A methionine, with an aspartate close by on either side, sits in a loop of our target, an HD domain-containing protein from Eubacteriales. This pairing of an oily side chain with negative charges marks the site facing a 92-residue minibinder.

Target sequence: MIAETILRMIEYFNGDGKRINHALKVYSFASTIGEAETLEAEELKNLKLASILHDIGILESEKKYNSSSGKYQELEGPPIAKDLLDGFGLSDASLDRILYLIGNHHSYGKIDGLDFQILVEADFLVNIYEDIMDRGAIESIRKKIFKTTTGLKIFNSMYG

Starting binder: SIEEFFLGILGPGFEIFYDLFLSEMRRAARARAAASGASTDISELSRAEKKRAARKALDFFSDKFADPNLPETEAEKRAFVDRFLEAYEREQ

In silico complex, binder last:
Amino acid sequence: MIAETILRMIEYFNGDGKRINHALKVYSFASTIGEAETLEAEELKNLKLASILHDIGILESEKKYNSSSGKYQELEGPPIAKDLLDGFGLSDASLDRILYLIGNHHSYGKIDGLDFQILVEADFLVNIYEDIMDRGAIESIRKKIFKTTTGLKIFNSMYG
Amino acid sequence: SIEEFFLGILGPGFEIFYDLFLSEMRRAARARAAASGASTDISELSRAEKKRAARKALDFFSDKFADPNLPETEAEKRAFVDRFLEAYEREQ
């Protein structure tokens, strides 16, 4: 399930190595934090799938709106993710949660669970590095976004 | 205040946006200093340089945050940057 989802994500991005590598890094951090924070097995599975596919809406957002803004990514991601998750036999509850995470992952006021919090932290751990953020912006993100013990531990090791 | 102005637009993300703007300002000042030996003081940047920094911060913030009050069109983005800089410079 996880490996097949990664393969489908890679195929969907079709040579976009930057977005493929971003998704893999976010997946790795989300998986690590989720295990260390002792997420329940089903929640951890859903988080892993959501992290792999969280940016899947970017290409369609750029095509339809000439923009990759967070709100267009959130709009376009869930239908694409639903198609890429087809055939895995996911329960309705699991599928709904995965699509909710993808459809809201830039809406930090909507964080409603530890799985969602971990996805957001994992995404920022990668974005801070890839975007070469200034010290002031890094500290603002730490203060406003990061809450998990494991996420803060990784943050401090990488950017402290 | 600038904070009061932008809480209605950016909500909880205002502090992050503001720090992104300062980050782009420092980057511009360092580039200017490297090219000509000028000061790294961001207060010495021209209004045009500050506008470019604010626009870069807005574009970055829009990519990472789904705030419904963010400007969408090019005209709205230009107006946002002008209003932000007016408020910023008033408090300097």

All structures and outcomes here are predictions, with no affinity measurements behind them. Each mutant is built on the working design, the best binder so far, and compared with it.

## D to N at position 19

Binder D19, in helix 2, lies against target G136 and S140 and hydrogen bonds to S140. With N here, predicted affinity is higher, and the mutant becomes the working design. N19 rests on G136 and A137 without that hydrogen bond. A neutral amide may be easier than a charge to place against these small, uncharged residues.

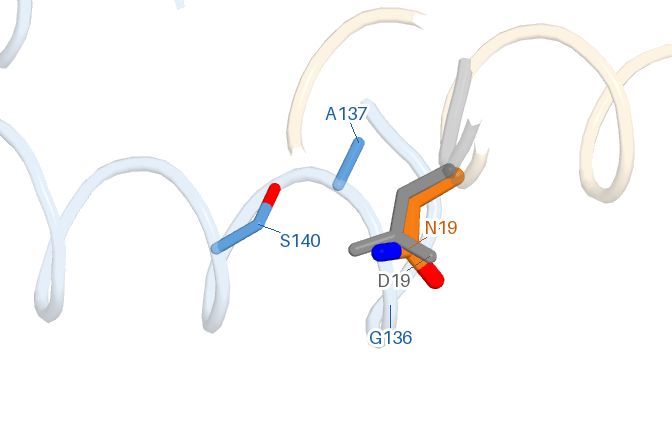
D to N at position 19, with the old side chain gray, the new one orange, and target G136, A137 and S140 blue. Here and below, any dashes link polar atoms that lie close in one sampled model; the text follows the consensus of the predictions, so the two can differ.

## F to W at position 60

In helix 3, binder F60 contacts target D131 and M133. The substitution is predicted to strengthen binding and is kept. W60 retains those contacts and hydrogen bonds to D131, while binder L20 now meets M133. Tryptophan probably suits this mixed surface by offering a broad ring to the methionine and an NH to the aspartate.

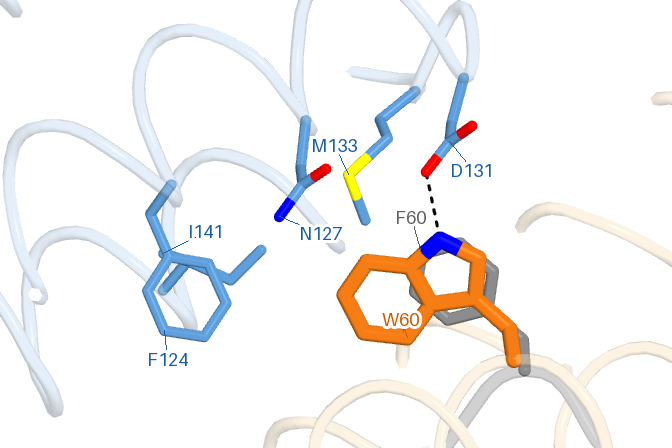
F to W at position 60, with target D131, M133 and I141.

## S to M at position 23

Binder S23, in helix 2, hydrogen bonds to target D134. The mutant comes out ahead in the prediction and is carried forward. M23 lies along target M133 and D134. Elsewhere, binder R27 gains a hydrogen bond to the target's D131 backbone, and N19 leaves target A137. The added nonpolar contact plausibly outweighs serine's lost hydrogen bond.

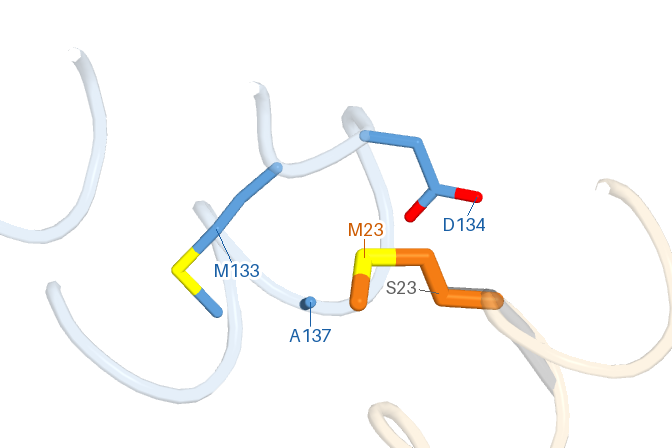
S to M at position 23, with target M133, D134 and A137.

## W to K at position 60

Binder W60 donates a hydrogen bond to target D131 and covers M133. The lysine mutant ranks lower, so W60 stays. K60 only grazes D131, although binder N19 regains target A137. A complementary charge apparently cannot replace the ring's packing and hydrogen bond.

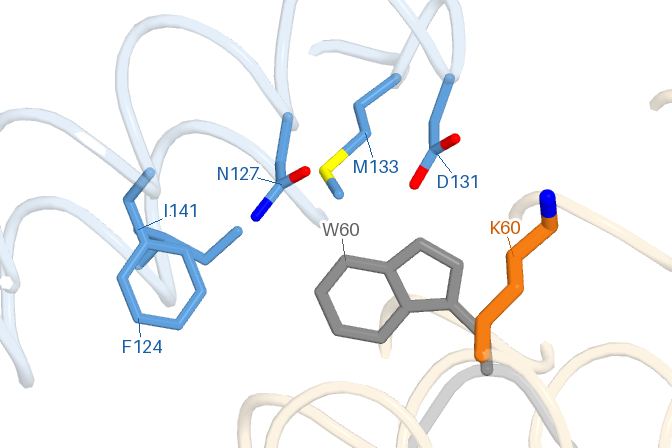
W to K at position 60, with target D131, M133 and I141.

## K to A at position 64

Binder K64, in helix 3, packs against and hydrogen bonds to target N127, and makes backbone hydrogen bonds with H106 and Y108. Alanine is predicted to weaken binding and is not adopted. A64 preserves only the backbone bonds, suggesting that a methyl group is too small for this spot.

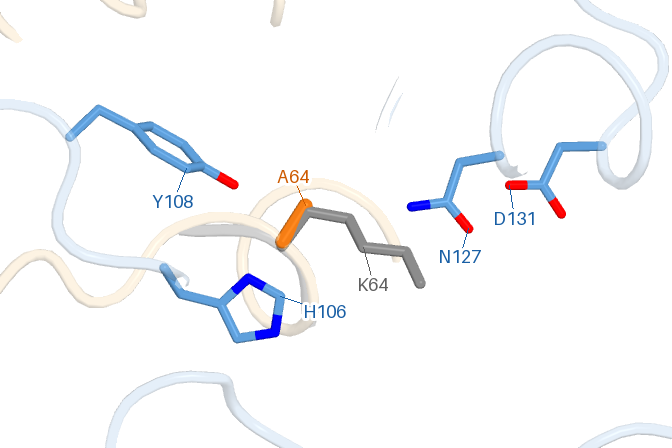
K to A at position 64, with target H106, Y108, N127 and D131.

## E to S at position 15

From helix 2, binder E15 forms salt bridges with target K143 and K144 and leans on K144. Predicted affinity is about the same with serine, and E15 remains. S15 merely brushes target S140 and K144. The salt bridges may add little because water competes well for charged groups.

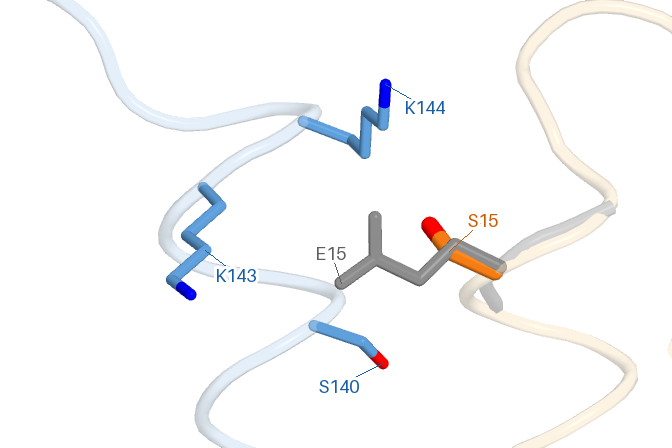
E to S at position 15, with target S140, K143 and K144.

## L to V at position 20

Binder L20, in helix 2, makes only glancing contact with target M133 and A137. The substitution is predicted to be advantageous and joins the working design. V20 touches them just as lightly, but binder E15, M23 and W60 gain packing against target K143, A137 and I141, respectively. The smaller side chain may let its neighbours settle closer.

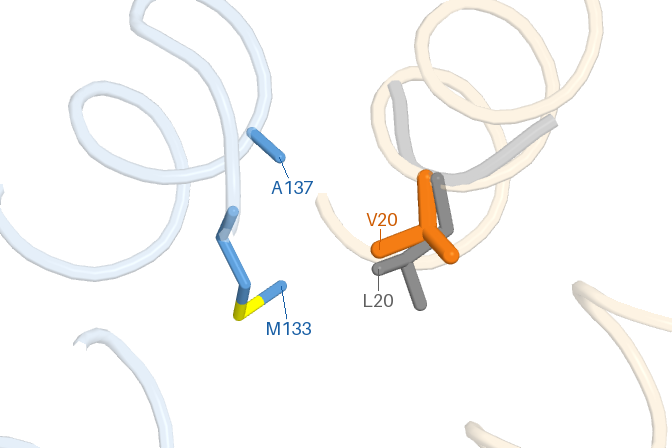
L to V at position 20, with target M133 and A137.

## K to H at position 64

Binder K64 now forms a salt bridge with target D131, besides its N127 packing and backbone bonds to H106 and Y108. Histidine is predicted to be tolerated, with no gain, so K64 stays. H64 keeps only the backbone bonds, and binder W60 loses target I141. Alanine keeps the same bonds yet ranks lower, a difference these contacts do not explain.

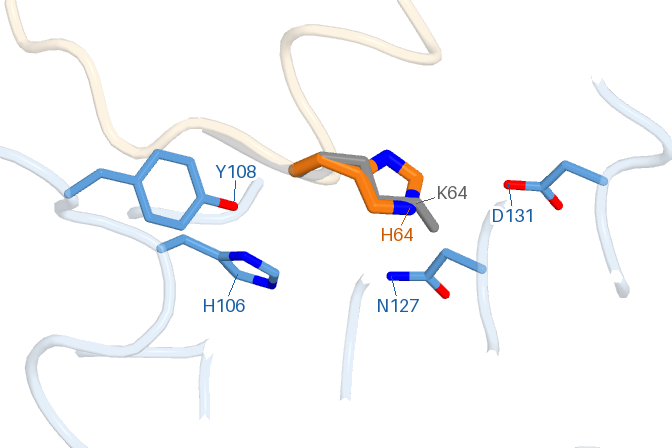
K to H at position 64, with target H106, Y108, N127 and D131.

## S to L at position 62

Binder S62, in helix 3, shares a backbone-to-backbone hydrogen bond with target G70. The mutant ranks about level, leaving the working design unchanged. L62 makes the same bond, though binder A66 loses contact with target E74. An interaction between main chains probably depends little on this side chain.

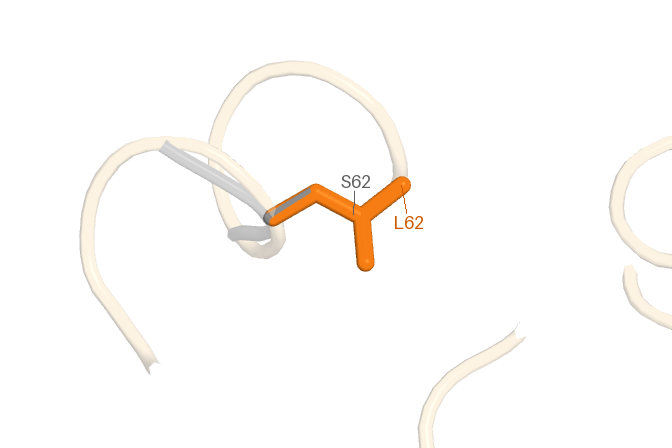
S to L at position 62, with no target residue near enough to draw.

## K to G at position 64 and F to Y at position 65

Binder K64 engages target H106, Y108, N127 and D131, while F65, in the following loop, rests against Y108 and F124. Predicted affinity is far lower, and neither substitution is kept. The binder can no longer be placed reliably on the target, so new contacts cannot be read. Glycine might loosen the helix end, or the tyrosine hydroxyl might fit poorly against the aromatic patch, but their effects cannot be separated.

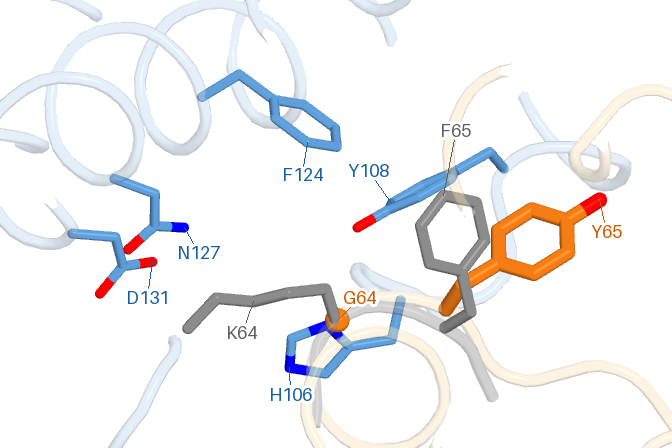
K to G at position 64 and F to Y at position 65, with target H106, Y108, F124, N127 and D131.

## F to E at position 5 and G to Y at position 13

Neither binder F5, in helix 1, nor G13, in a loop, touches the target consistently. The double mutant ranks higher, and both substitutions are carried forward. E5 makes no lasting contact either, whereas Y13 settles against target Y108, K144 and I145. Binder E15 shifts its packing from target K143 to S140. The new aromatic contact is a plausible cause, though neither substitution is tested alone.

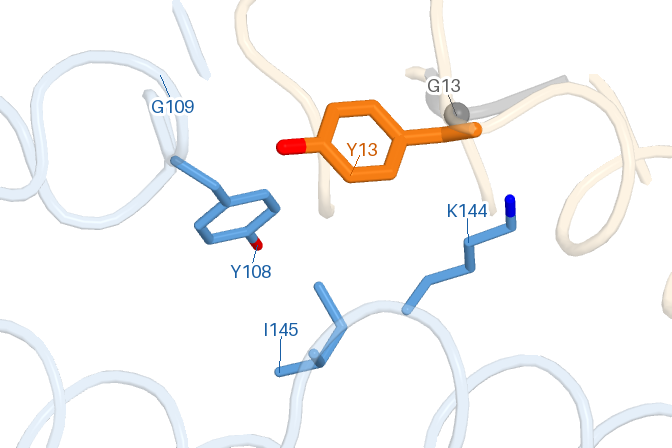
G to Y at position 13, with target Y108, G109, K144 and I145.

## E to R at position 72

Binder loop residue E72 forms a salt bridge with target K71. Reversing the charge leaves predicted affinity essentially unchanged, and E72 is retained. R72 puts a positive charge near K71. Flexible side chains and screening by water may soften both the attraction and the repulsion.

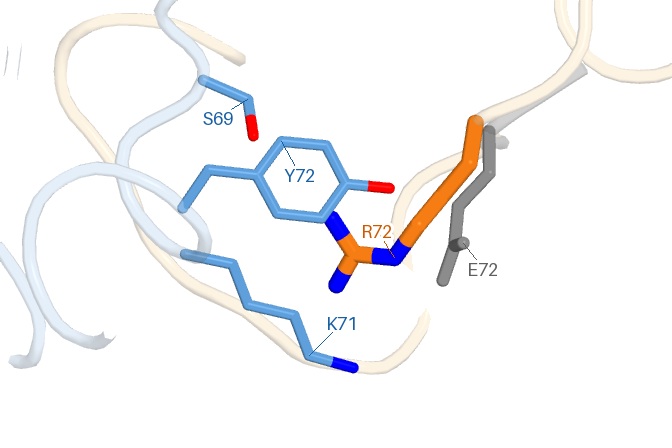
E to R at position 72, with target S69, K71 and Y72.

## K to R at position 64

Binder K64 pairs with target D131, lies against N127 and has backbone bonds with H106 and Y108. Arginine comes out even in the prediction, so lysine remains. R64 keeps the salt bridge and backbone bonds but not the N127 packing, while binder N19 picks up target A137. Its similar reach may make it an adequate replacement.

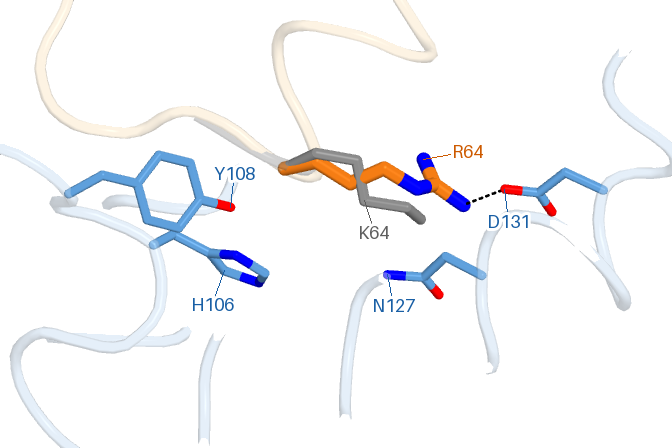
K to R at position 64, with target H106, Y108, N127 and D131.

## Y to W at position 13

Binder Y13 sits against target Y108, K144 and I145. Tryptophan is predicted to be tolerated without advantage, and Y13 stays. W13 meets the same residues, and binder E15 regains packing with target K143. The larger ring seems to find little more useful surface.

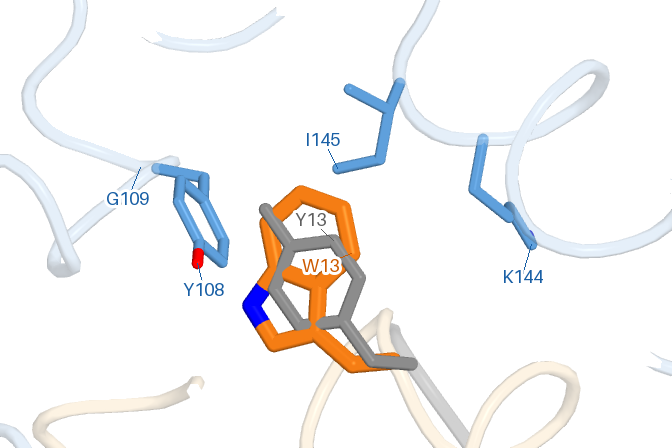
Y to W at position 13, with target Y108, G109, K144 and I145.

## Y to F at position 13

This substitution removes the hydroxyl from the binder ring touching target Y108, K144 and I145. The mutant ranks about the same, so the working design keeps Y13. F13 preserves those contacts, which suggests that the ring matters more than the hydroxyl.

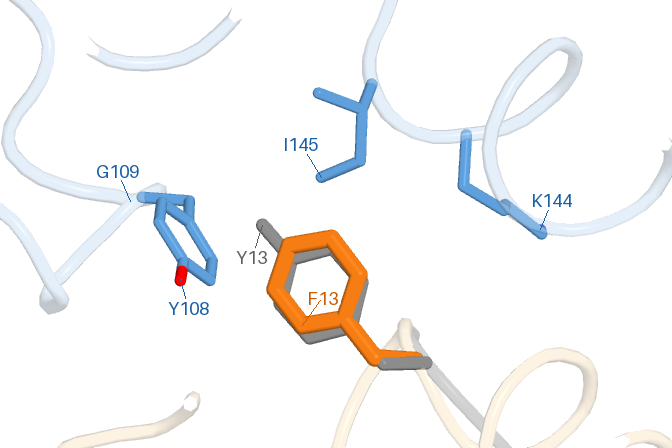
Y to F at position 13, with target Y108, G109, K144 and I145.

## What the target wants

The best design overall carries E5, Y13, N19, V20, M23 and W60. Its predicted affinity is far higher than the starting binder's, and its interface is modelled with confidence.

Final binder: SIEEEFLGILGPYFEIFYNVFLMEMRRAARARAAASGASTDISELSRAEKKRAARKALDWFSDKFADPNLPETEAEKRAFVDRFLEAYEREQ

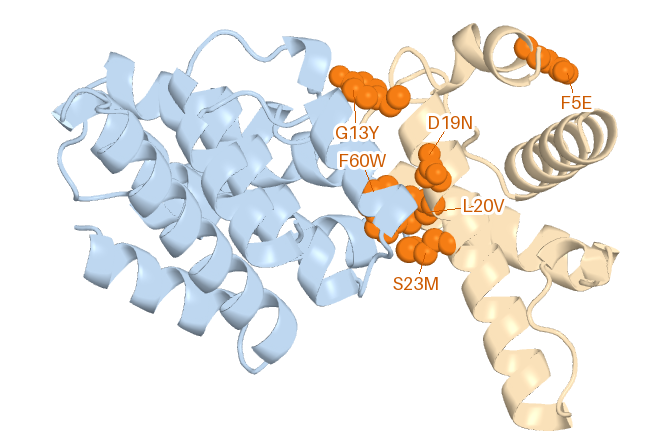
The final complex, with the target pale blue, the binder pale orange, and side chains that differ from the start as orange spheres.

The predictions favor nonpolar packing around target M133, supplied by methionine at binder position 23 and tryptophan at 60, which also hydrogen bonds to target D131. Nearby, they prefer a neutral amide at binder position 19 and a compact valine at 20. At position 13, Y, W and F serve about equally against target Y108, K144 and I145.

Binder positions 62 to 64 and 66 provide backbone hydrogen bonds, and F65 meets target Y108 and F124. Position 64 accepts K, R or H. Binder I16 packs against the target from S140 to I145, R26 pairs with target D134, and R27 bonds to the neighbouring target backbone, though these positions are not varied.

The salt bridges at binder positions 15 and 72 appear dispensable, each taken alone. The predictions argue against lysine at 60, alanine at 64 and, most strongly, glycine at 64 combined with tyrosine at 65.